Side-chain variation in a minibinder against an integration host factor-like protein

The starting design was a four-helix minibinder of 67 residues, modelled with mainly its first and fourth helices against the target, an integration host factor-like helix-two turn-helix domain-containing protein from Streptosporangiaceae. All structures and effects on binding described here came from computation, not experiment.

Target sequence: MRDDGAVASAGVYGGRACDQPIYLRESSSMALPTMTPEQRANALVRSAEARRFRIELLAEVKSGKTSVAEVFGRSGEDIVKRTRVVQVLRAVPGYGPAKVAALMATSGVDERRRVGGLTEQQRDRLLTALAD

Starting binder sequence: SIYRYLRRSLEELEEEERIGNVDEVFRAMLRALRQALRAYEEEGDIEALRRFAENETFQIYVDYYLN

The two are predicted to dock like this:
């Protein structure tokens, strides 16, 4: 019934270990690795740069300088692929929350989906609906 | 709820691993997140979730990848 406090958390994601002896509780409290000061500074800079890039990207959609099709075609760019589809669509003039939600629902696209996570079928459905 | 938030965060961060480059600290964070969620699901250990959600490393990755 009860283990002698032995470790058993190895392979947690390679298999299912359903038993929950005391050592599983300790594994669930495992400390996250600490970033070095350099890693932390770099991550914070990258976050700020990504945010500024996304603001500019969405402003280009709003102004008509960049189309949604062009944004979807740039899905290989790190920040573009992480941008939420709902944000891109909301940036289109005339596309408010209700219209975007309906468009995504009829295209089979989850409300949290990112550009890089769109299947070819979903991309095609969204772009077709936008052309209408 | 904190459980739904972390479960959804895991799904999105796993998607980021599939799509883009991630580092060793990111992978360690994902392992810890899975373990915290499992502890809650199997034992009701809500404190595992709270400690995780408050961790700076997790918050930095969430800000970069999900916000």
């Amino acid at each position: 019934m009860r283990d002698d406090g032995a470790v058993a958390s190895a392979g947690v994601y390679g298999g299912r270990a359903c038993d929950q002896p005391i050592y599983l509780r300790e594994s669930s409290s495992m400390a996250l690795p600490t970033m070095t000061p350099e890693q932390r500074a770099n991550a914070l800079v990258r976050s700020a740069e990504a945010r500024r890039f996304r603001i500019e990207l969405l402003a280009e959609v709003k102004s008509g300088k960049t189309s949604v099709a062009e944004v979807f075609g740039r899905s290989g760019e790190d920040i573009v692929k992480r941008t939420r589809v709902v944000q891109v669509l909301r940036a289109v003039p005339g596309y408010g929350p209700a219209k975007v939600a309906a468009l995504m629902a009829t295209s089979g696209v989850d409300e949290r989906r990112r550009v890089g996570g769109l299947t070819e079928q979903q991309r095609d459905r969204l772009l077709t609906a936008l052309a209408d | 709820s904190i459980y739904r938030y972390l479960r959804r965060s895991l799904e999105e961060l796993e998607e980021e691993e599939r799509i883009g480059n991630v580092d060793e600290v990111f992978r360690a964070m994902l392992r810890a997140l899975r373990q915290a969620l499992r502890a809650y699901e199997e034992e009701g250990d809500i404190e595992a979730l709270r400690r995780f959600a408050e961790n700076e490393t997790f918050q930095i990755y969430v800000d970069y990848y999900l916000n």

On the binder's first helix, Glu12 and Glu16 faced a basic target patch comprising Arg82, Arg84, Arg112 and Arg114. The fourth helix ran along the target helix bearing Arg40, Leu44 and Ser47, while binder Val25, Phe52 and Thr57 met the target loop from Leu32 to Met35. Each candidate was compared with its parent, the best design up to that point. Mutated positions always belong to the binder.

The first candidate carried R38K, at a second-helix arginine with no stable target contact. Predicted binding was unchanged. Lysine likewise found no lasting partner, so the exchange of similar charges probably mattered little.

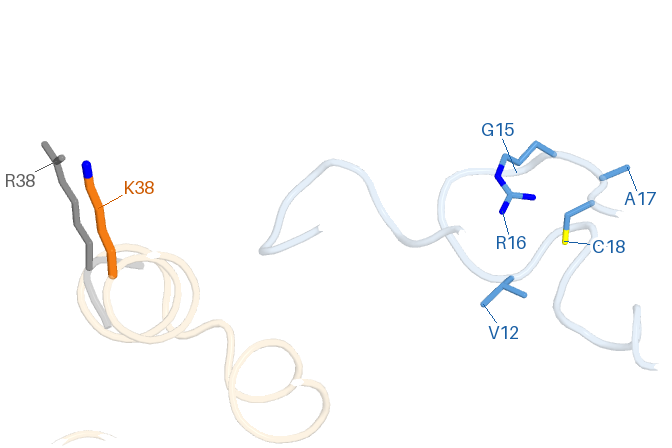
R38K near target Val12, Gly15, Arg16, Ala17 and Cys18, with the old side chain gray, the new one orange and target residues blue. Each close-up shows one of several predicted models, with close polar atoms joined by dashes; the text follows the consensus of the predictions, so the two can differ.

E56D/D63E altered two fourth-helix acids: Glu56, salt-bridged to target Arg40, and Asp63, hydrogen-bonded to target Ser47. The candidate ranked lower. It could not be placed reliably on the target, leaving no contacts from which to assign the loss to either mutation.

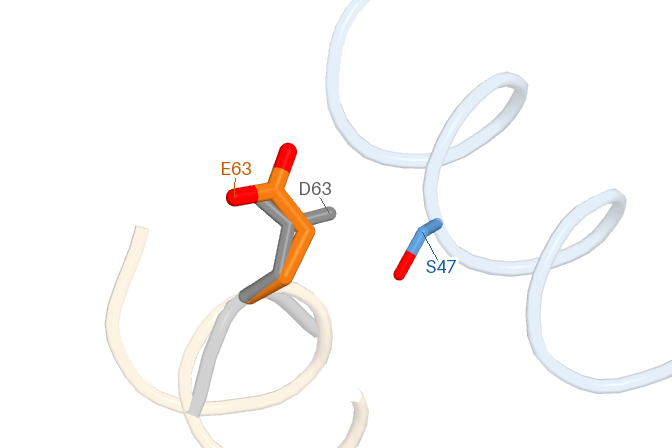
D63E beside target Ser47, with the candidate superimposed on the parent's pose.

I19F/V25W enlarged Ile19, which grazed target Lys81 from the first helix, and Val25, which rested against target Met35 from the second. The pair was predicted to be damaging. No dependable binding arrangement emerged, so crowding by the aromatic rings remained only a possible explanation.

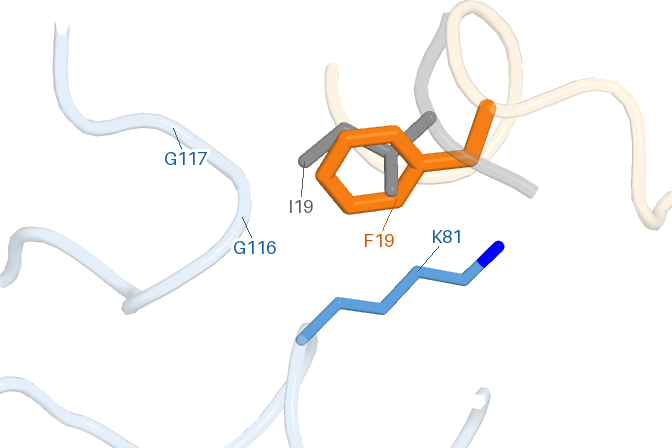
I19F overlaid on the parent's pose, with target Lys81, Gly116 and Gly117.

At the end of the fourth helix, L66V replaced a leucine that made a backbone hydrogen bond to target Arg84. The mutation was predicted to be tolerated. The binder shifted and valine only brushed target Arg84 and Arg114, suggesting that the bond was dispensable in this setting.

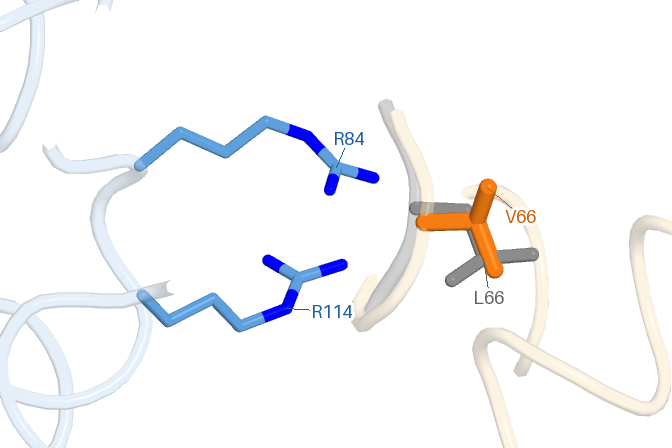
L66V with target Arg84 and Arg114, the parent superimposed on the new pose.

E43R reversed the charge of a second-helix glutamate in marginal contact with target Arg25. This candidate ranked level with the parent. The pose moved and arginine made no persistent contact, as might be expected of a peripheral position.

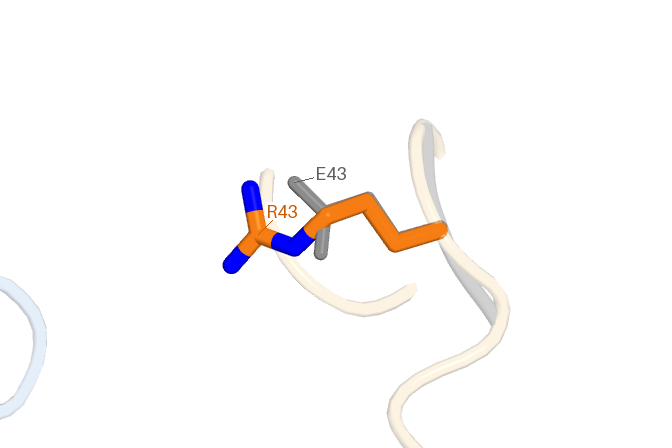
E43R with the parent overlaid on the new pose and no target residue near enough to draw.

R34F put an aromatic ring in place of another second-helix residue, an arginine without a regular target partner. It was predicted to be harmless. Phenylalanine also stayed unengaged, and binder Asp63 lost its hydrogen bond to target Ser47, apparently at little cost.

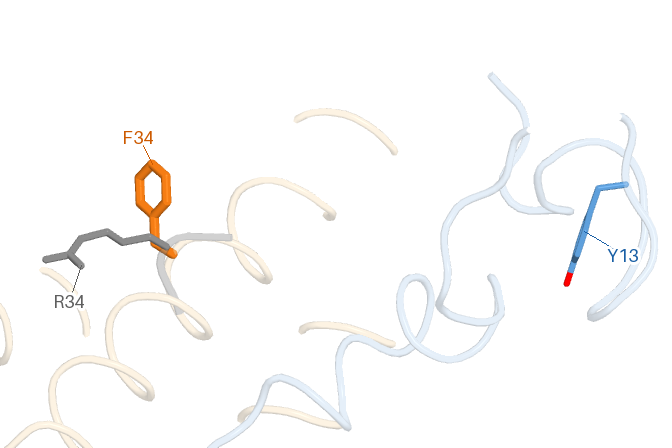
R34F shown with target Tyr13.

In the first helix, E16I removed a glutamate that lay against target Arg82 and Arg114 and formed a salt bridge with the latter. Predicted binding was greatly improved, and this candidate became the parent. Isoleucine packed against both arginines in a shifted pose, and binder Glu15 gained a salt bridge to target Arg113. Hydrogen bonds from binder Asp63 to target Ser47 and from binder Tyr64 to target Asp78 were lost. Arginine has a hydrocarbon stem beneath its charged tip, and isoleucine plausibly covered these stems without the cost of stripping water from a carboxylate.

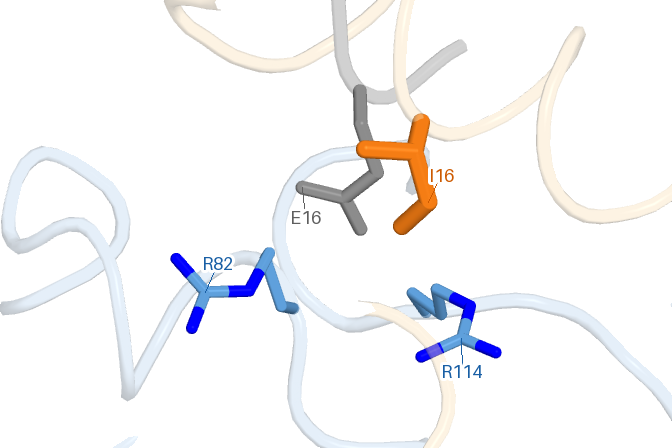
E16I beside target Arg82 and Arg114.

T57L/Y64T changed two fourth-helix residues. Thr57 had hydrogen-bonded to the backbone of target Pro33 and touched Met35, while Tyr64 had spanned target Arg46, Ser47, Ala50 and Arg82. By the model, the candidate was less likely to bind. Leucine contacted target Pro33 and Met35 without the hydrogen bond, and Thr64 reached only target Ser47. Either loss could have been responsible, and a shift that brought binder Asn21 against target Asp78 did not compensate.

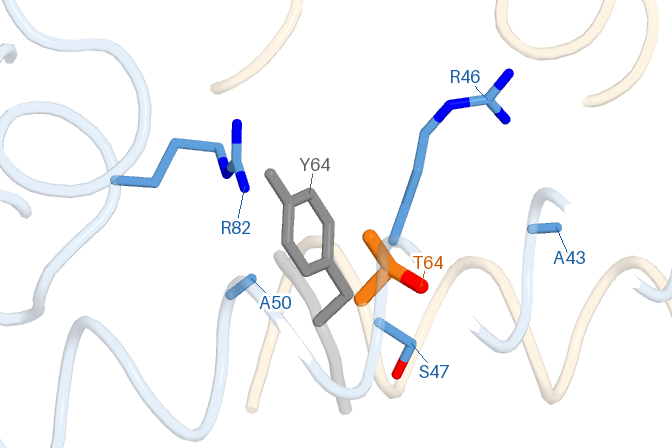
Y64T among target Ala43, Arg46, Ser47, Ala50 and Arg82.

F52H/L66I replaced Phe52, which leaned on target Leu32 from the third helix, and Leu66, with its backbone bond to target Arg84. There was no appreciable change in predicted binding. In an adjusted pose, histidine still met target Leu32 and isoleucine made backbone bonds to target Arg84 and Arg114, so both roles seemed preserved.

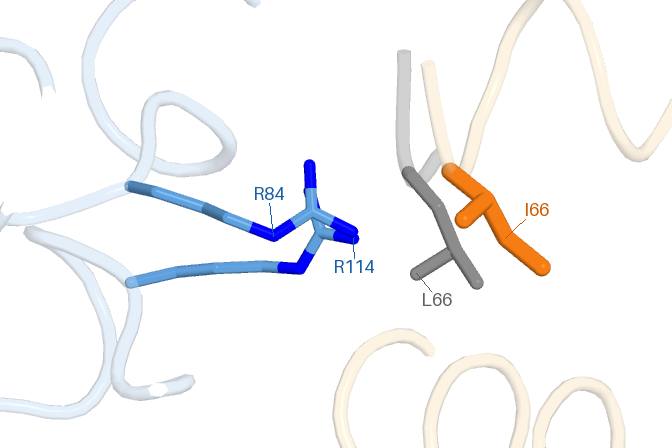
L66I alongside target Arg84 and Arg114.

G20S/Y64E combined a mutation in the loop after the first helix, where Gly20 skimmed target Lys81, with removal of the ring lying across target Arg46, Ser47, Ala50 and Arg82. The candidate ranked higher and was carried forward. Ser20 hydrogen-bonded to target Asp78, and Glu64 formed a salt bridge with target Arg46 while keeping the Ser47 contact and the backbone bond to Arg82. As the pose shifted, binder Glu12 settled against target Arg112, and binder Glu15 against target Arg114, bonding to its backbone. The new polar pairings probably contributed, although neither mutation was tested alone.

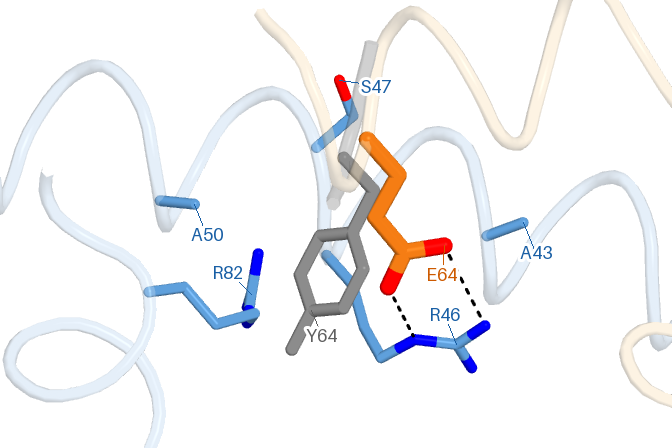
Y64E with target Ala43, Arg46, Ser47, Ala50 and Arg82.

E56D/E64D shortened the glutamates paired with target Arg40 and Arg46, respectively. Predicted binding was reduced. Both salt bridges survived, but packing against those arginines disappeared, as did the backbone bond to target Arg82 and the packing of binder Glu15 against target Arg114. Charge alone thus appeared insufficient, with reach mattering at one or both sites.

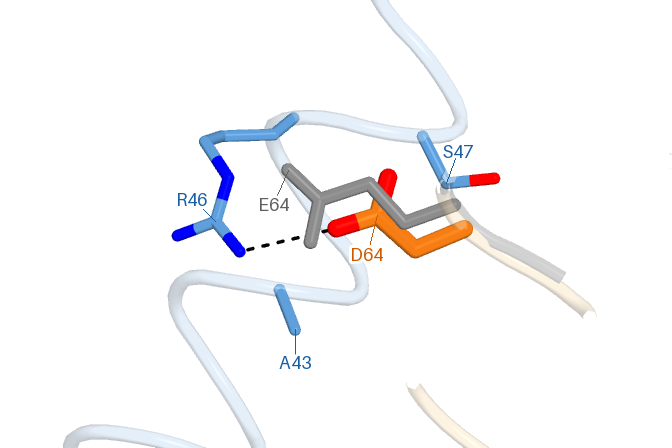
E64D facing target Ala43, Arg46 and Ser47.

Also in the fourth helix, Y61I/D63Q exchanged Tyr61, which lay on target Met35, and Asp63, by then only just touching target Ser47. The pair was predicted to be advantageous and entered the parent. Gln63 made a backbone hydrogen bond with target Ser47. Ile61 scarcely reached target Met35, but binder Val25 now packed there, binder Ala32 met target Pro33, and binder Leu66 gained a backbone bond to target Arg114. Removing the bulky ring may have let the second helix approach the target loop.

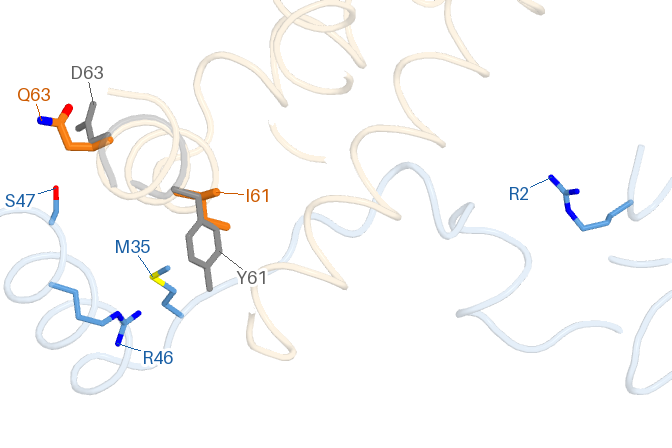
D63Q and Y61I with target Arg2, Met35, Arg46 and Ser47.

I19M/Q35E involved Ile19, which contacted target Lys81 and Gly116, and second-helix Gln35, at the edge of target Ser29. The ranking was essentially unchanged. Methionine kept the backbone bond to target Lys81 and extended its packing to Arg82, while Glu35 had no stable partner. Lost interactions of binder Glu12 and Glu15 with the basic patch may have offset any gain.

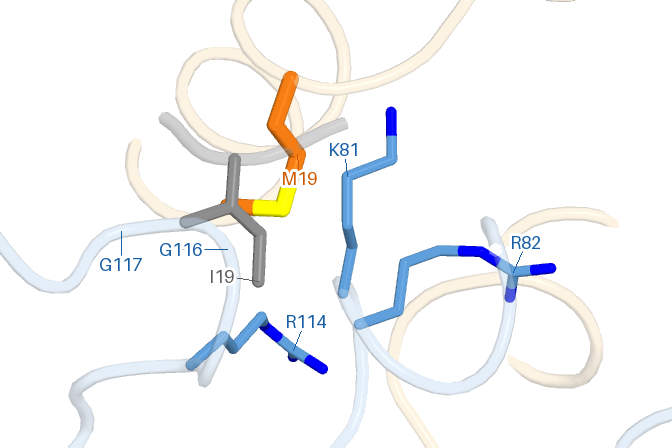
I19M amid target Lys81, Arg82, Arg114, Gly116 and Gly117.

R51E/E64Y reversed the charge of third-helix Arg51, which rested on target Met30, and restored tyrosine where Glu64 paired with target Arg46. The combination was predicted to be harmful. Glu51 merely grazed target Leu32. Tyrosine packed against and hydrogen-bonded to target Arg82 but could not supply the salt bridge, a plausible source of the loss. Some packing against target Pro33 and Arg112 also disappeared.

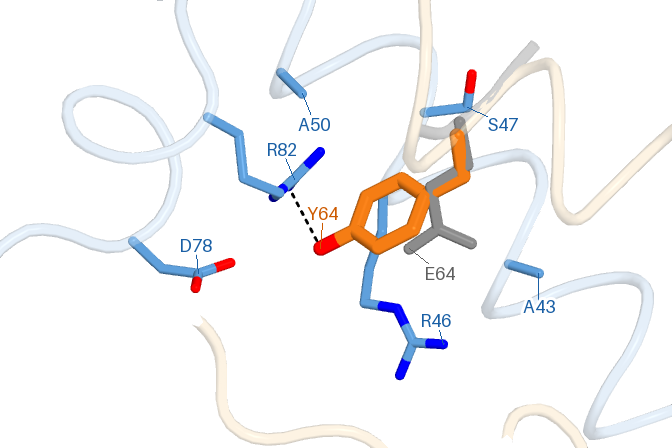
E64Y with target Ala43, Arg46, Ser47, Ala50, Asp78 and Arg82.

Q35E/R51E placed acids at Gln35, lightly touching target Ser29, and at Arg51, against target Met30. These mutations were predicted to be tolerated. Glu35 lay against target Ser28 and Met30, and Glu51 again hardly reached Leu32 of the target. This pointed to E64Y as the liability in the preceding candidate, unless Glu35 had compensated here.

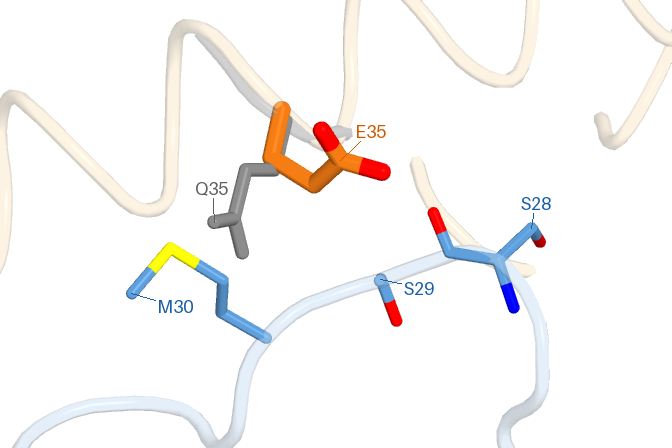
Q35E next to target Ser28, Ser29 and Met30.

Q35R/Q63D changed the same glutamine near target Ser29 together with Gln63, backbone-bonded to target Ser47. The model found binding about as likely as before. Arg35 had no lasting contact, whereas Asp63 hydrogen-bonded to target Ser47 and formed a salt bridge with the target's Arg51. Tolerance of this reversion suggested, without isolating it, that Y61I had mattered more than D63Q.

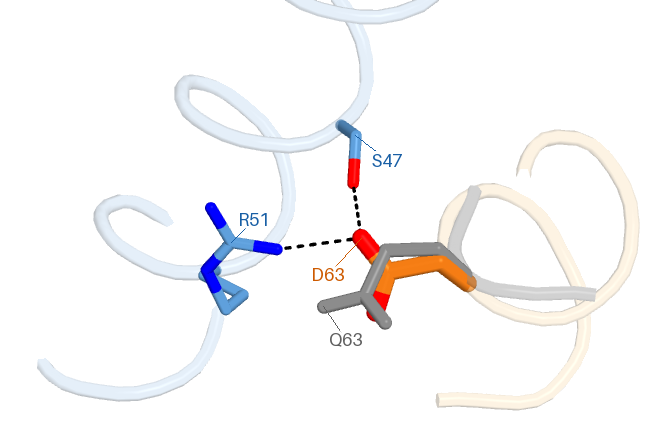
Q63D with target Ser47 and Arg51.

R8K/N21H replaced first-helix Arg8, lying against the similarly charged target Arg112, and loop residue Asn21, in slight contact with target Asp78. Predicted binding stayed about the same. Lysine preserved the like-charge contact. Histidine made hydrogen bonds with target Asp78 and Arg82, but binder Ser20 switched its own bond from Asp78 to Arg82, and binder Glu64 lost its backbone bond there, suggesting a roughly even trade.

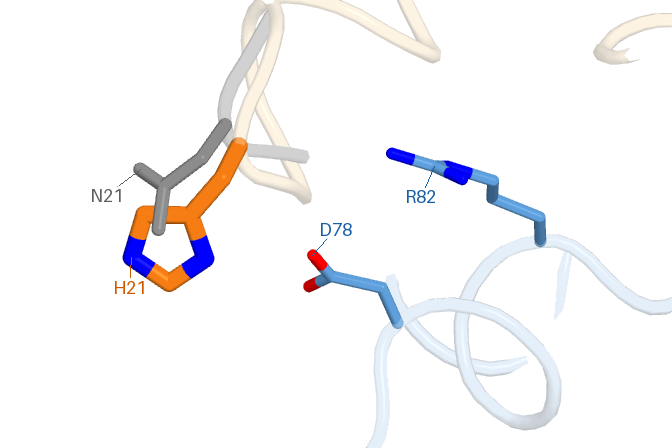
N21H beside target Asp78 and Arg82.

F52V/E64D trimmed both Phe52, on target Leu32, and Glu64, against target Arg46 and Ser47. This candidate ranked below the parent. Valine made only faint contact with target Leu32, while aspartate kept the salt bridge and backbone bond but traded target Ser47 for Ala43. Binder Ala32 and Ile60 lost their packing against target Pro33 and Leu44, respectively, consistent with a looser fit caused by either mutation or both.

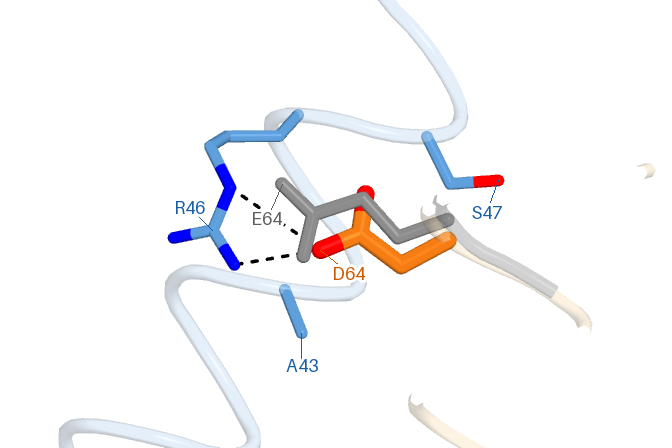
E64D near target Ala43, Arg46 and Ser47.

The best design overall was E16I/G20S/Y61I/D63Q/Y64E, which ranked far above the start and had a confidently predicted interface.

Final binder sequence: SIYRYLRRSLEELEEIERISNVDEVFRAMLRALRQALRAYEEEGDIEALRRFAENETFQIIVQEYLN

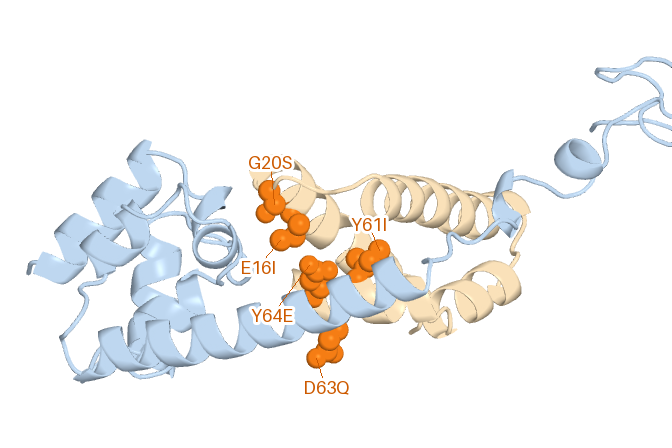
The whole final complex, with the target pale blue, the binder pale orange and side chains that differ from the start as orange spheres.

Against this target, the predictions favored a nonpolar side chain at binder position 16, lying on target Arg82 and Arg114, with binder Glu12 and Glu15 nearby to pair with the basic patch. This was the only gain traced to a single mutation, and it indicated that an arginine-rich surface need not be met with acid at every position. Evidence from paired mutations favored a small hydrogen-bonding residue at position 20 for target Asp78, glutamates at 56 and 64 for target Arg40 and Arg46, and probably an aliphatic residue smaller than tyrosine at 61.

Along the target's Leu32 to Met35 loop, the preferred models kept a ring at binder position 52, a hydrogen-bonding threonine at 57 and compact nonpolar residues at 25 and 32. Binder positions 34, 35, 38, 43 and 66 accepted the substitutions tried with little predicted effect. The predictions argued against combinations that shortened the fourth-helix glutamates, gave up Glu64 for tyrosine, removed the Thr57 hydrogen bond while shrinking residue 64, or placed large aromatic residues at both 19 and 25.